Target, a TetR family transcriptional regulator C-terminal domain-containing protein from *Microbacterium*: MRCSCEAVPAAHPAHDYFATRFANALEYFTELFRLAQVDGDLPADRDPVHEATWLIAMWDGLQYQWLYDRERLDIATHLRAHLDDVLPPR

Starting nanobody, the binder, with both chains numbered sequentially: QVQLVESGGGLVQAGGSLRLSCAASGYIDEFFAVGWYRQAPGKERELVAGIILVTDQPYYADSVKGRFTISRDNAKNTVYLQMNSLKPEDTAVYYCAALDLSSRYTMYWGQGTQVTVSS

Co-folded model of the target and the binder:
Amino acid sequence: MRCSCEAVPAAHPAHDYFATRFANALEYFTELFRLAQVDGDLPADRDPVHEATWLIAMWDGLQYQWLYDRERLDIATHLRAHLDDVLPPR
Amino acid sequence: QVQLVESGGGLVQAGGSLRLSCAASGYIDEFFAVGWYRQAPGKERELVAGIILVTDQPYYADSVKGRFTISRDNAKNTVYLQMNSLKPEDTAVYYCAALDLSSRYTMYWGQGTQVTVSS
């Protein structure tokens, strides 16, 4: 499934730039969730790739909503609540 | 636009300690995550320690857990890596990195600082 609101077609001059940055962020968070799993904070039955994908999707979705409700939406509060659920504080 | 400058590398005997610093030109609270990578000759760059700033929780690669500690000082706009009980296999160029999701996944990198651990 392609996100039409942020997607850049493959032939677009900026496509490789954004695709590379997206891939770097996905890889960074995947590795971070792997480290959290080694630490025991992420349960062994969770998939670090799935969790990284979900976090990025949540971030993008919250930013999209924020464009229409900047005064009431607090992105950091929602991200913290999600991360505290997935990676409970020690 | 944001610059990261590492310092504190050098030559140290096995069992020794070093503290790396990463000074940022902007507030580190603007980044979603900050971490330390390393790259040894002939190997790919690997994340050895990271912080998710929104939760302020640190995470470590198994190879450094218990020996390395990542921390930050917001007043100094600096992230640290305290490296204790150093081993020859810790020899690498160490890079500070910050990921800013609000600028469409911009990743800022420092220039790197060499750490050499002799046996």

Every structure and every effect on binding described here was computed, not measured.

### Variant 1: R104I/M107R

Both substitutions were in CDR3 of the starting nanobody, the first parent. Predicted affinity was essentially unchanged, so the parent was kept. In the parent, Arg104 made only slight contact with the target's Phe18 and Arg21, while Met107 packed against the target's Tyr28. In the variant, Ile104 packed on the target's Ile56 and Trp59, and Arg107 still packed on Tyr28. The binder also shifted on the target, and its Ala33 lost contact with Tyr28. The new nonpolar contacts of Ile104 were probably offset by losses elsewhere.

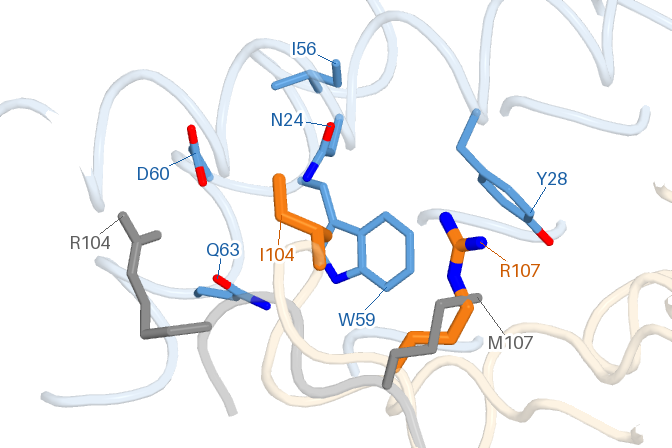
R104I/M107R with the old binder laid onto the new pose, showing target residues Ile56, Trp59 and Tyr28 in blue, the old side chains in gray and the new ones in orange. Dashes in these pictures mark polar contacts in a single prediction; the text follows the consensus of the predictions, so the two can differ.

### Variant 2: T55V/L101V

This variant changed Thr55 in CDR2 and Leu101 in CDR3. It came out level with the parent in the prediction and was not carried forward. Thr55 had packed on the target's Leu83; Val55 kept that contact and added Arg80. Leu101 had packed on the target's Phe29 and Trp59, with a backbone hydrogen bond to Trp59. Val101 kept only the packing on Trp59. Valine is smaller than leucine but also nonpolar, which may be why the change was tolerated.

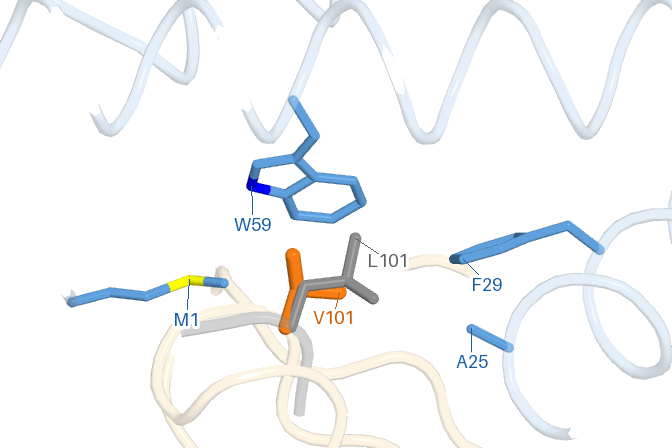
L101V beside target residues Phe29 and Trp59.

### Variant 3: G50A/L101G

Gly50, in CDR2, and Leu101 were replaced together. The variant was less likely to bind, by the model, and the parent stayed. Ala50 made the same slight contact with the target's Tyr28 and Leu32 as Gly50 had. Gly101 kept the backbone hydrogen bond to Trp59 and added one to Gln63, but the packing on Phe29 and Trp59 was gone. Losing a nonpolar side chain beside two aromatic residues is a plausible cause, though the pair was not separated.

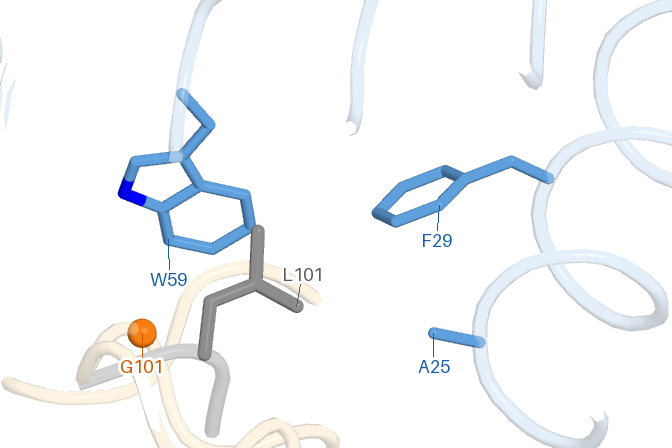
L101G beside target residues Phe29 and Trp59.

### Variant 4: A33E/L101F

Here Ala33, in CDR1, became glutamate and Leu101 became phenylalanine. The combination was computed to be unfavorable, and the parent was retained. Ala33 had packed on the target's Tyr28, and Leu101 on Phe29 and Trp59. The model gave no reliable placement for the variant, so its new contacts cannot be read. A charged glutamate in place of a small nonpolar residue may have fitted poorly against Tyr28, but the larger Phe101 could equally have contributed.

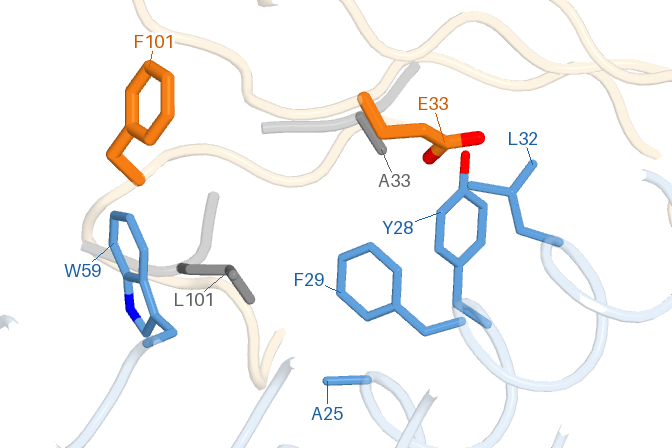
A33E/L101F laid onto the earlier design's pose, with target residues Tyr28, Phe29 and Trp59.

### Variant 5: I52V/T55I/L101V/S102D

Two CDR2 and two CDR3 residues changed at once. Predicted affinity decreased, and none of the four substitutions was kept. In the parent, Ile52 packed on the target's Leu32 and Leu83, Thr55 on Leu83, and Leu101 on Phe29 and Trp59, while Ser102 lay close to Trp59 and Gln63 with little contact. No dependable pose emerged for the variant. L101V had been tolerated beside T55V, so suspicion falls more on the other changes; one possibility is the negative charge of Asp102 near the nonpolar face of Trp59.

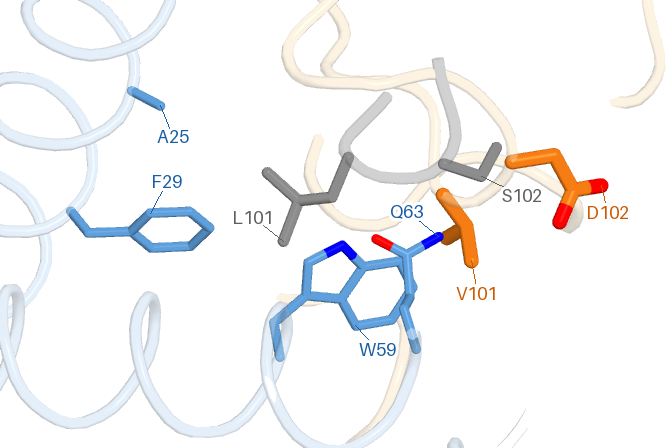
L101V/S102D laid onto the earlier design's pose, with target residues Phe29, Trp59 and Gln63.

### Variant 6: I52V/P58L

Both substitutions were in CDR2. The variant came out far behind the parent in the prediction and was dropped. Ile52 had packed on the target's Leu32 and Leu83, whereas Pro58 had made only slight contact with Asp39. Again the model could not place the variant with confidence. Pro58 touched so little of the target that its contacts do not explain so large a loss, and this pair alone could not show which substitution caused it.

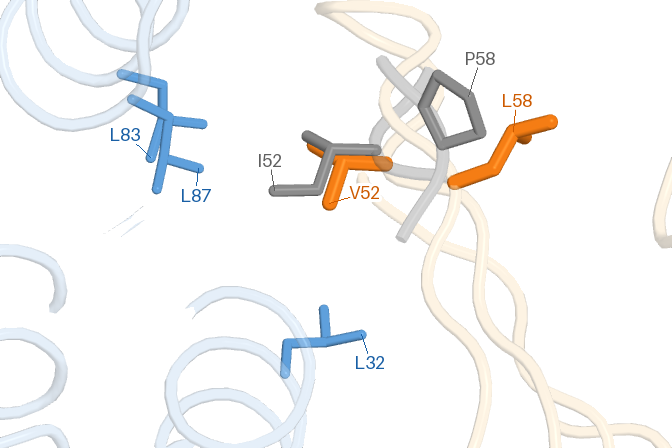
I52V/P58L near target residues Leu32, Leu83 and Leu87.

### Variant 7: F32I/R104S

Phe32, in CDR1, became isoleucine, and Arg104 became serine. The model saw no real difference from the parent, which remained in place. Phe32 had packed on the target's Phe29, Leu55 and Leu79; Ile32 kept only Phe29. Ser104 packed on Phe18, where Arg104 had made slight contact with Phe18 and Arg21. Thr55 also gained packing on Arg80. Removing a positive charge from near the target's Arg21 may have helped to balance the contacts lost at position 32.

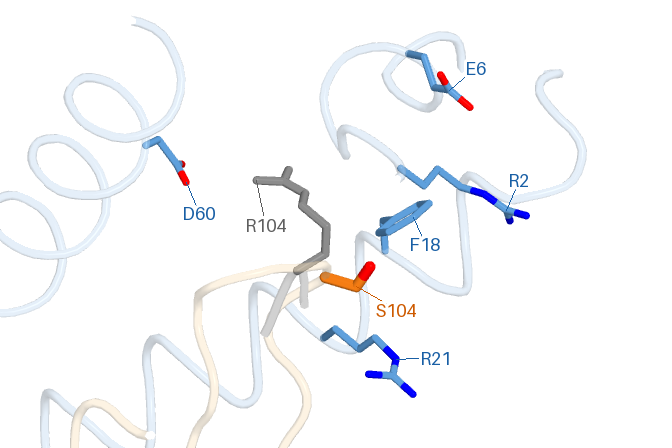
R104S near target residues Phe18 and Arg21.

### Variant 8: F32T/L101V

Phe32 was now replaced by threonine, alongside the valine seen before at position 101. The predicted affinity again held steady, and the parent was not replaced. Thr32 had no lasting contact with the target, so the packing of Phe32 on Phe29, Leu55 and Leu79 was lost entirely. Val101 packed on both Phe29 and Trp59, although the backbone hydrogen bond to Trp59 was absent. The result suggests that the aromatic ring at position 32 contributed little in this parent.

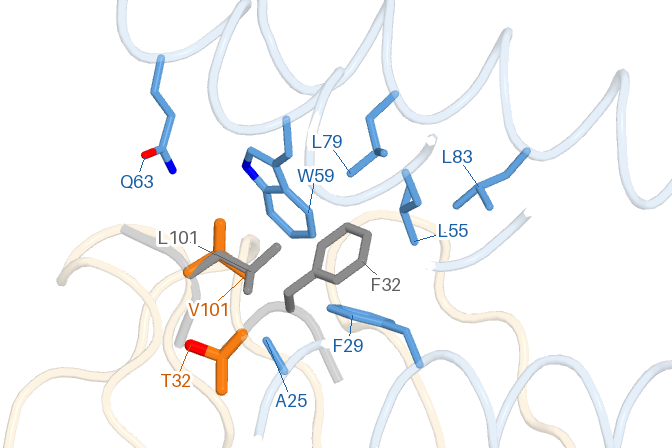
F32T/L101V with target residues Phe29, Leu55, Trp59 and Leu79.

### Variant 9: I52V/S102M

I52V returned, this time with a methionine at position 102. The variant was predicted to bind about as well as the parent, so neither substitution was carried forward. Val52 kept its packing on the target's Leu32 but lost Leu83. Met102 reached Trp66 and Ile75, a gain over the slight contacts of Ser102, while Leu101 lost its packing on Phe29 and Trp59. The new nonpolar contacts of Met102 may have paid for those losses. The outcome also suggests that I52V was not by itself ruinous, which points toward P58L in the earlier pair.

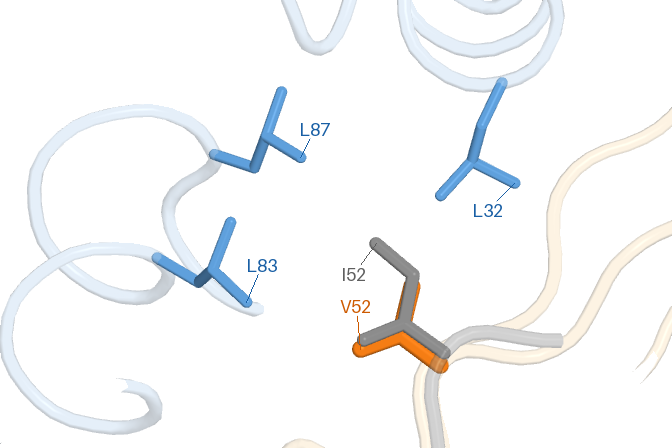
I52V beside target residues Leu32 and Leu83.

### Variant 10: V54Y/L101K/S103N/T106S

One CDR2 and three CDR3 residues changed. This variant was computed to be neutral, and the parent stood. Val54 had packed on the target's Ala76 and Arg80; Tyr54 packed on Ala76 and Leu79 and kept the backbone hydrogen bond to Arg80. Lys101 made only slight contact with Trp59 and Gln63, and Asn103 had no steady contact. Ser106 preserved the hydrogen bond that Thr106 had made to Arg21, in keeping with the hydroxyl group the two residues share. Losing the packing of Leu101 was evidently not costly in every combination.

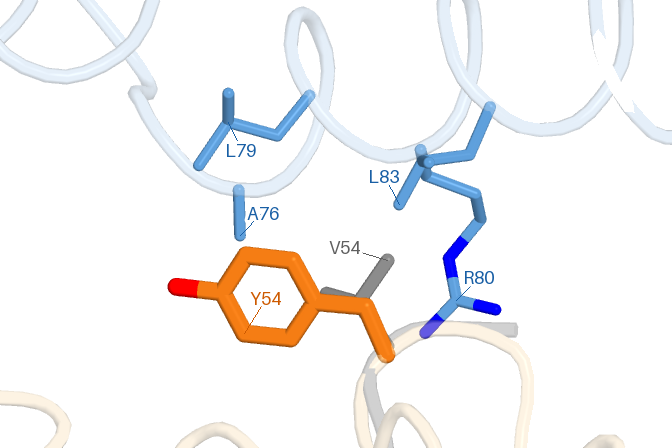
V54Y beside target residues Ala76, Leu79 and Arg80.

### Variant 11: F32L/G35R

Both substitutions were in CDR1. The variant was less likely to bind, by the model, and the parent was kept. Leu32 retained the packing on the target's Phe29 and Leu55 but lost Leu79. Gly35 had scarcely met Tyr28; Arg35 packed on Tyr28 and Leu32, hydrogen-bonded to the backbone of Tyr28 and formed a salt bridge with Glu31. On contacts alone this should have helped, so they do not explain the result. Because position 32 had tolerated isoleucine and threonine, the bulk of Arg35 is the likelier problem.

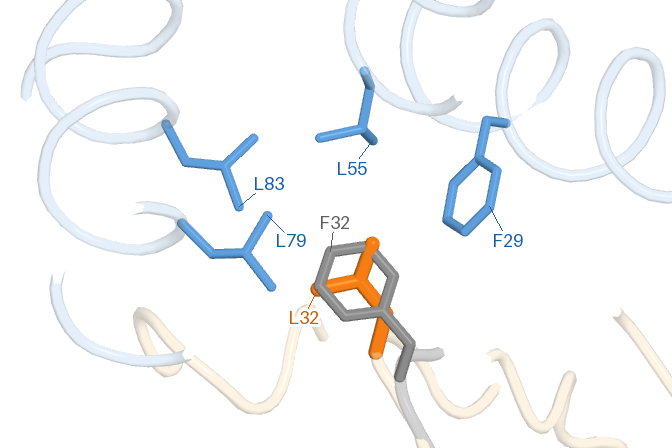
F32L near target residues Phe29, Leu55 and Leu79.

### Variant 12: V54Q/Y59I

Two CDR2 residues were replaced. The variant probably came out behind the parent in the prediction, though with some doubt, and it was not adopted. Gln54 packed on the target's Ala76 and Leu79 but lost the packing on Arg80 and the backbone hydrogen bond to it. Tyr59 had packed on Leu32, Leu35, Ala36 and Asp41, whereas Ile59 held only Leu32. The smaller isoleucine may have covered too little of this surface, but V54Q could have shared the blame.

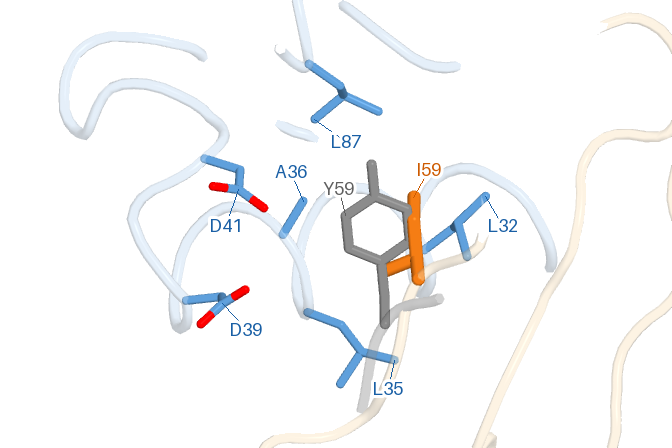
Y59I with target residues Leu32, Leu35, Ala36 and Asp41.

### Variant 13: Y59R/S102M

Position 59 now received arginine, together with the methionine already tried at position 102. Predicted affinity increased by a large margin, and this variant became the new parent. Arg59 kept all of Tyr59's packing, on the target's Leu32, Leu35, Ala36 and Asp41, and added salt bridges with Asp39 and Asp41. Met102 packed on Trp59, Trp66 and Ile75. A positive charge beside two acidic residues is a likely source of the gain. S102M had been neutral alongside I52V, which hints at a major role for Y59R without proving it.

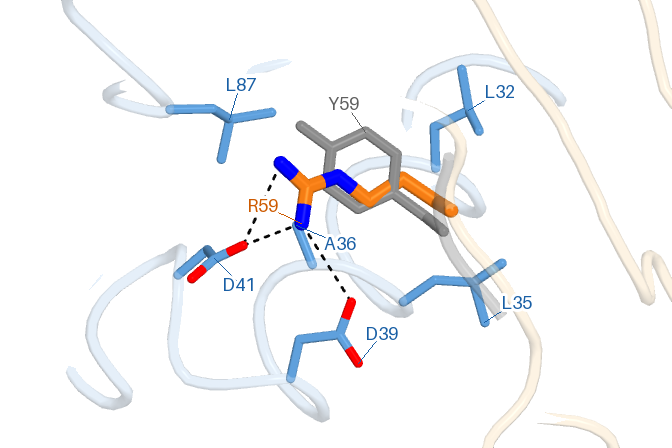
Y59R with target residues Leu35, Ala36, Asp39 and Asp41.

### Variant 14: F31W/T55V/L99V/Y105S

Four substitutions were made in the new parent, spread over all three CDRs. The result was computed to be unfavorable, and the parent carrying Arg59 and Met102 remained. Tyr105 had packed on the target's Arg21, Phe22, Ala25, Ile56, Trp59 and Asp60, with a hydrogen bond to Asp60; Ser105 kept only Trp59. Val99 lost Ala25, and Trp31 exchanged Trp59 and Ile75 for Leu79. Val55 still packed on Leu83. Replacing a large aromatic residue with small serine probably cost the most, although the four were not tested separately.

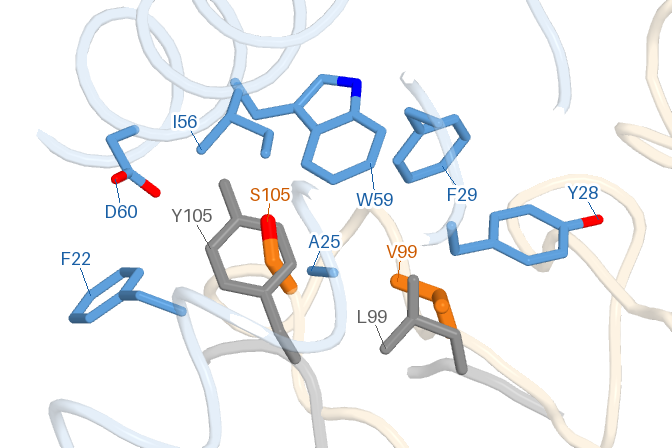
L99V/Y105S with target residues Phe22, Ala25, Ile56, Trp59 and Asp60.

### Variant 15: G35T/T55R/L99A/Y105K

Another four-part change again included positions 99 and 105. It fell far behind the parent in the prediction, and nothing was carried forward. The parent's Leu99 had packed on the target's Ala25, Tyr28 and Phe29, and its Tyr105 had made the broad set of contacts just described. With no trustworthy pose for the variant, the replacement contacts are unknown. Lys105 would bring a positive charge near the target's Arg21 and give up an aromatic ring, a plausible part of the loss, but the other three substitutions cannot be excluded.

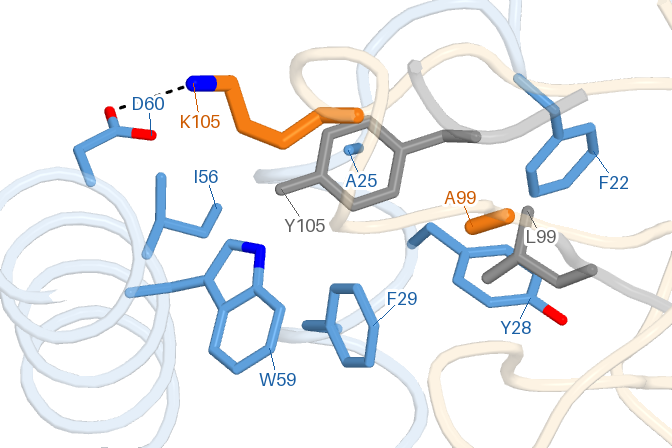
L99A/Y105K with target residues Ala25, Phe29, Trp59 and Asp60.

### Variant 16: V34L/S103Y

This pair joined a CDR1 change to a CDR3 change. The variant was much less likely to bind, by the model, so the parent was retained. Leu34 kept the backbone hydrogen bond to the target's Tyr28 that Val34 had made. Ser103's backbone hydrogen bond to Arg21 disappeared, and Tyr103 gained only slight contact with Gln63. Nearby, Phe31 lost its packing on Trp59 and Ile75. The bulk of Tyr103 may have disturbed the surrounding contacts, but the two substitutions were not separated.

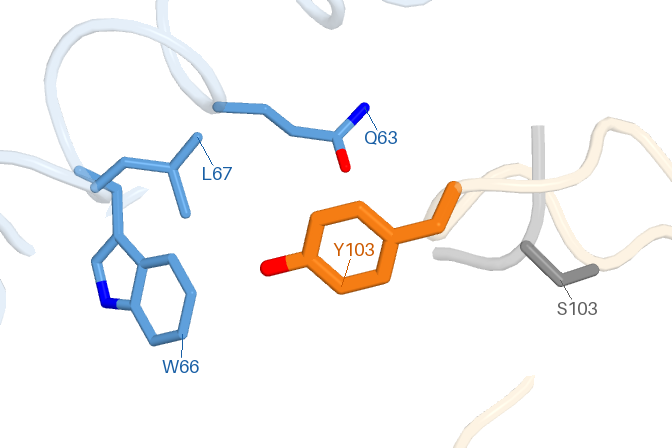
S103Y near target residues Gln63, Trp66 and Leu67.

### Variant 17: F31Y/R104F

Phe31, in CDR1, became tyrosine, and Arg104 became phenylalanine. The variant came out ahead in the prediction and replaced the parent. Tyr31 held the same packing on the target's Trp59, Ile75 and Ala76. Phe104 packed on Ser4, Phe18, Arg21 and Phe22, where Arg104 had made only slight contact with Arg21. A salt bridge between the binder's Glu30 and the target's Arg80 was lost. The nonpolar, aromatic Phe104 probably suited Phe18 and Phe22 better than a charged residue, though F31Y may also have helped.

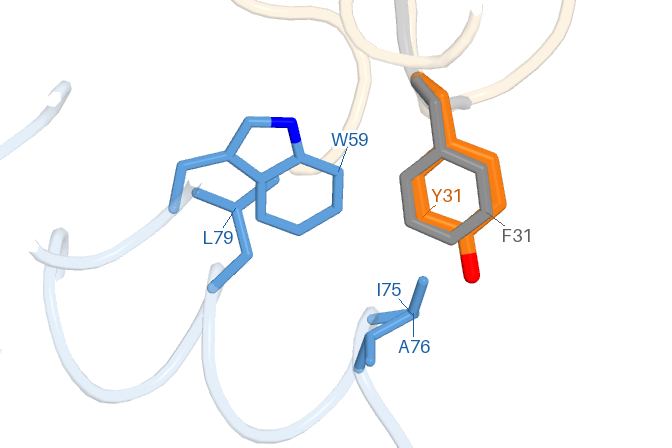
F31Y with target residues Trp59, Ile75 and Ala76.

### Variant 18: E30I/G50A/S103N/F104D

The changes here were in CDR1, CDR2 and, for the last two, CDR3. Predicted affinity increased again, and all four substitutions were carried forward. Ile30 made the same slight contact with the target's Ala76 as Glu30. Ala50 packed on Tyr28 and Leu32, and Asn103 lay close to Arg2, without the backbone hydrogen bond to Arg21. Asp104 gave up Ser4, Arg21 and Phe22 but kept Phe18 and formed a salt bridge with Arg2. That pairing of opposite charges may account for part of the gain; no single substitution was isolated.

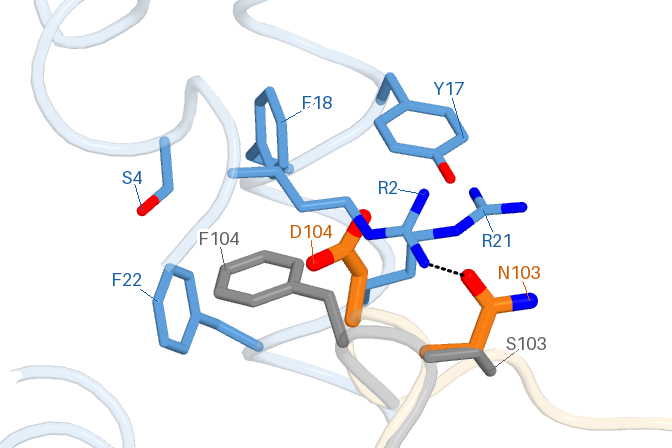
S103N/F104D with target residues Arg2, Phe18, Arg21 and Phe22.

### The best design

The last variant was the overall best, predicted to bind far better than the starting nanobody. It carried E30I, F31Y, G50A, Y59R, S102M, S103N and R104D.

Best design: QVQLVESGGGLVQAGGSLRLSCAASGYIDIYFAVGWYRQAPGKERELVAAIILVTDQPRYADSVKGRFTISRDNAKNTVYLQMNSLKPEDTAVYYCAALDLMNDYTMYWGQGTQVTVSS

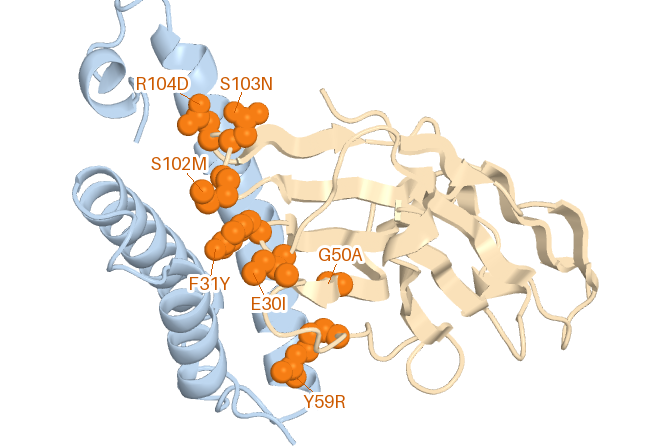
The whole complex, with the target in pale blue, the binder in pale orange and the side chains that differ from the start as orange spheres.

### What this target wants from a binder

The predictions favor a binder that meets the target's nonpolar helical surface with nonpolar and aromatic side chains and places charges opposite its charged residues. At position 59, arginine suits Asp39 and Asp41, where the binder's Lys65 also forms a salt bridge with Asp39. At position 102, methionine reaches Trp59, Trp66 and Ile75, but its own share of the large gain remains unproven.

Tyr105 appears central, joining broad packing to a hydrogen bond with Asp60; both variants that lost it fared worse, though always with other changes. Leu99 deserves the same caution. At position 31, phenylalanine or tyrosine maintains contact with Trp59, Ile75 and Ala76. Position 104 is adaptable: isoleucine and serine were neutral in their combinations, while phenylalanine and then aspartate appeared in improved variants, the latter pairing with Arg2.

Some positions offer freedom. Phe32 could be replaced by isoleucine or threonine without a predicted penalty, and valine was tolerated at positions 52, 55 and 101 in some combinations. Alanine at position 50 appeared in one weaker and one stronger variant, so its value depends on its partners or is small.

The predictions advise against glutamate at position 33, arginine or threonine at 35, leucine at 58 and tyrosine at 103. Each of these came with other substitutions, so they are warnings, not settled rules. New contacts alone are no guarantee either: Arg35 gained a salt bridge, yet its variant was still predicted to be weaker.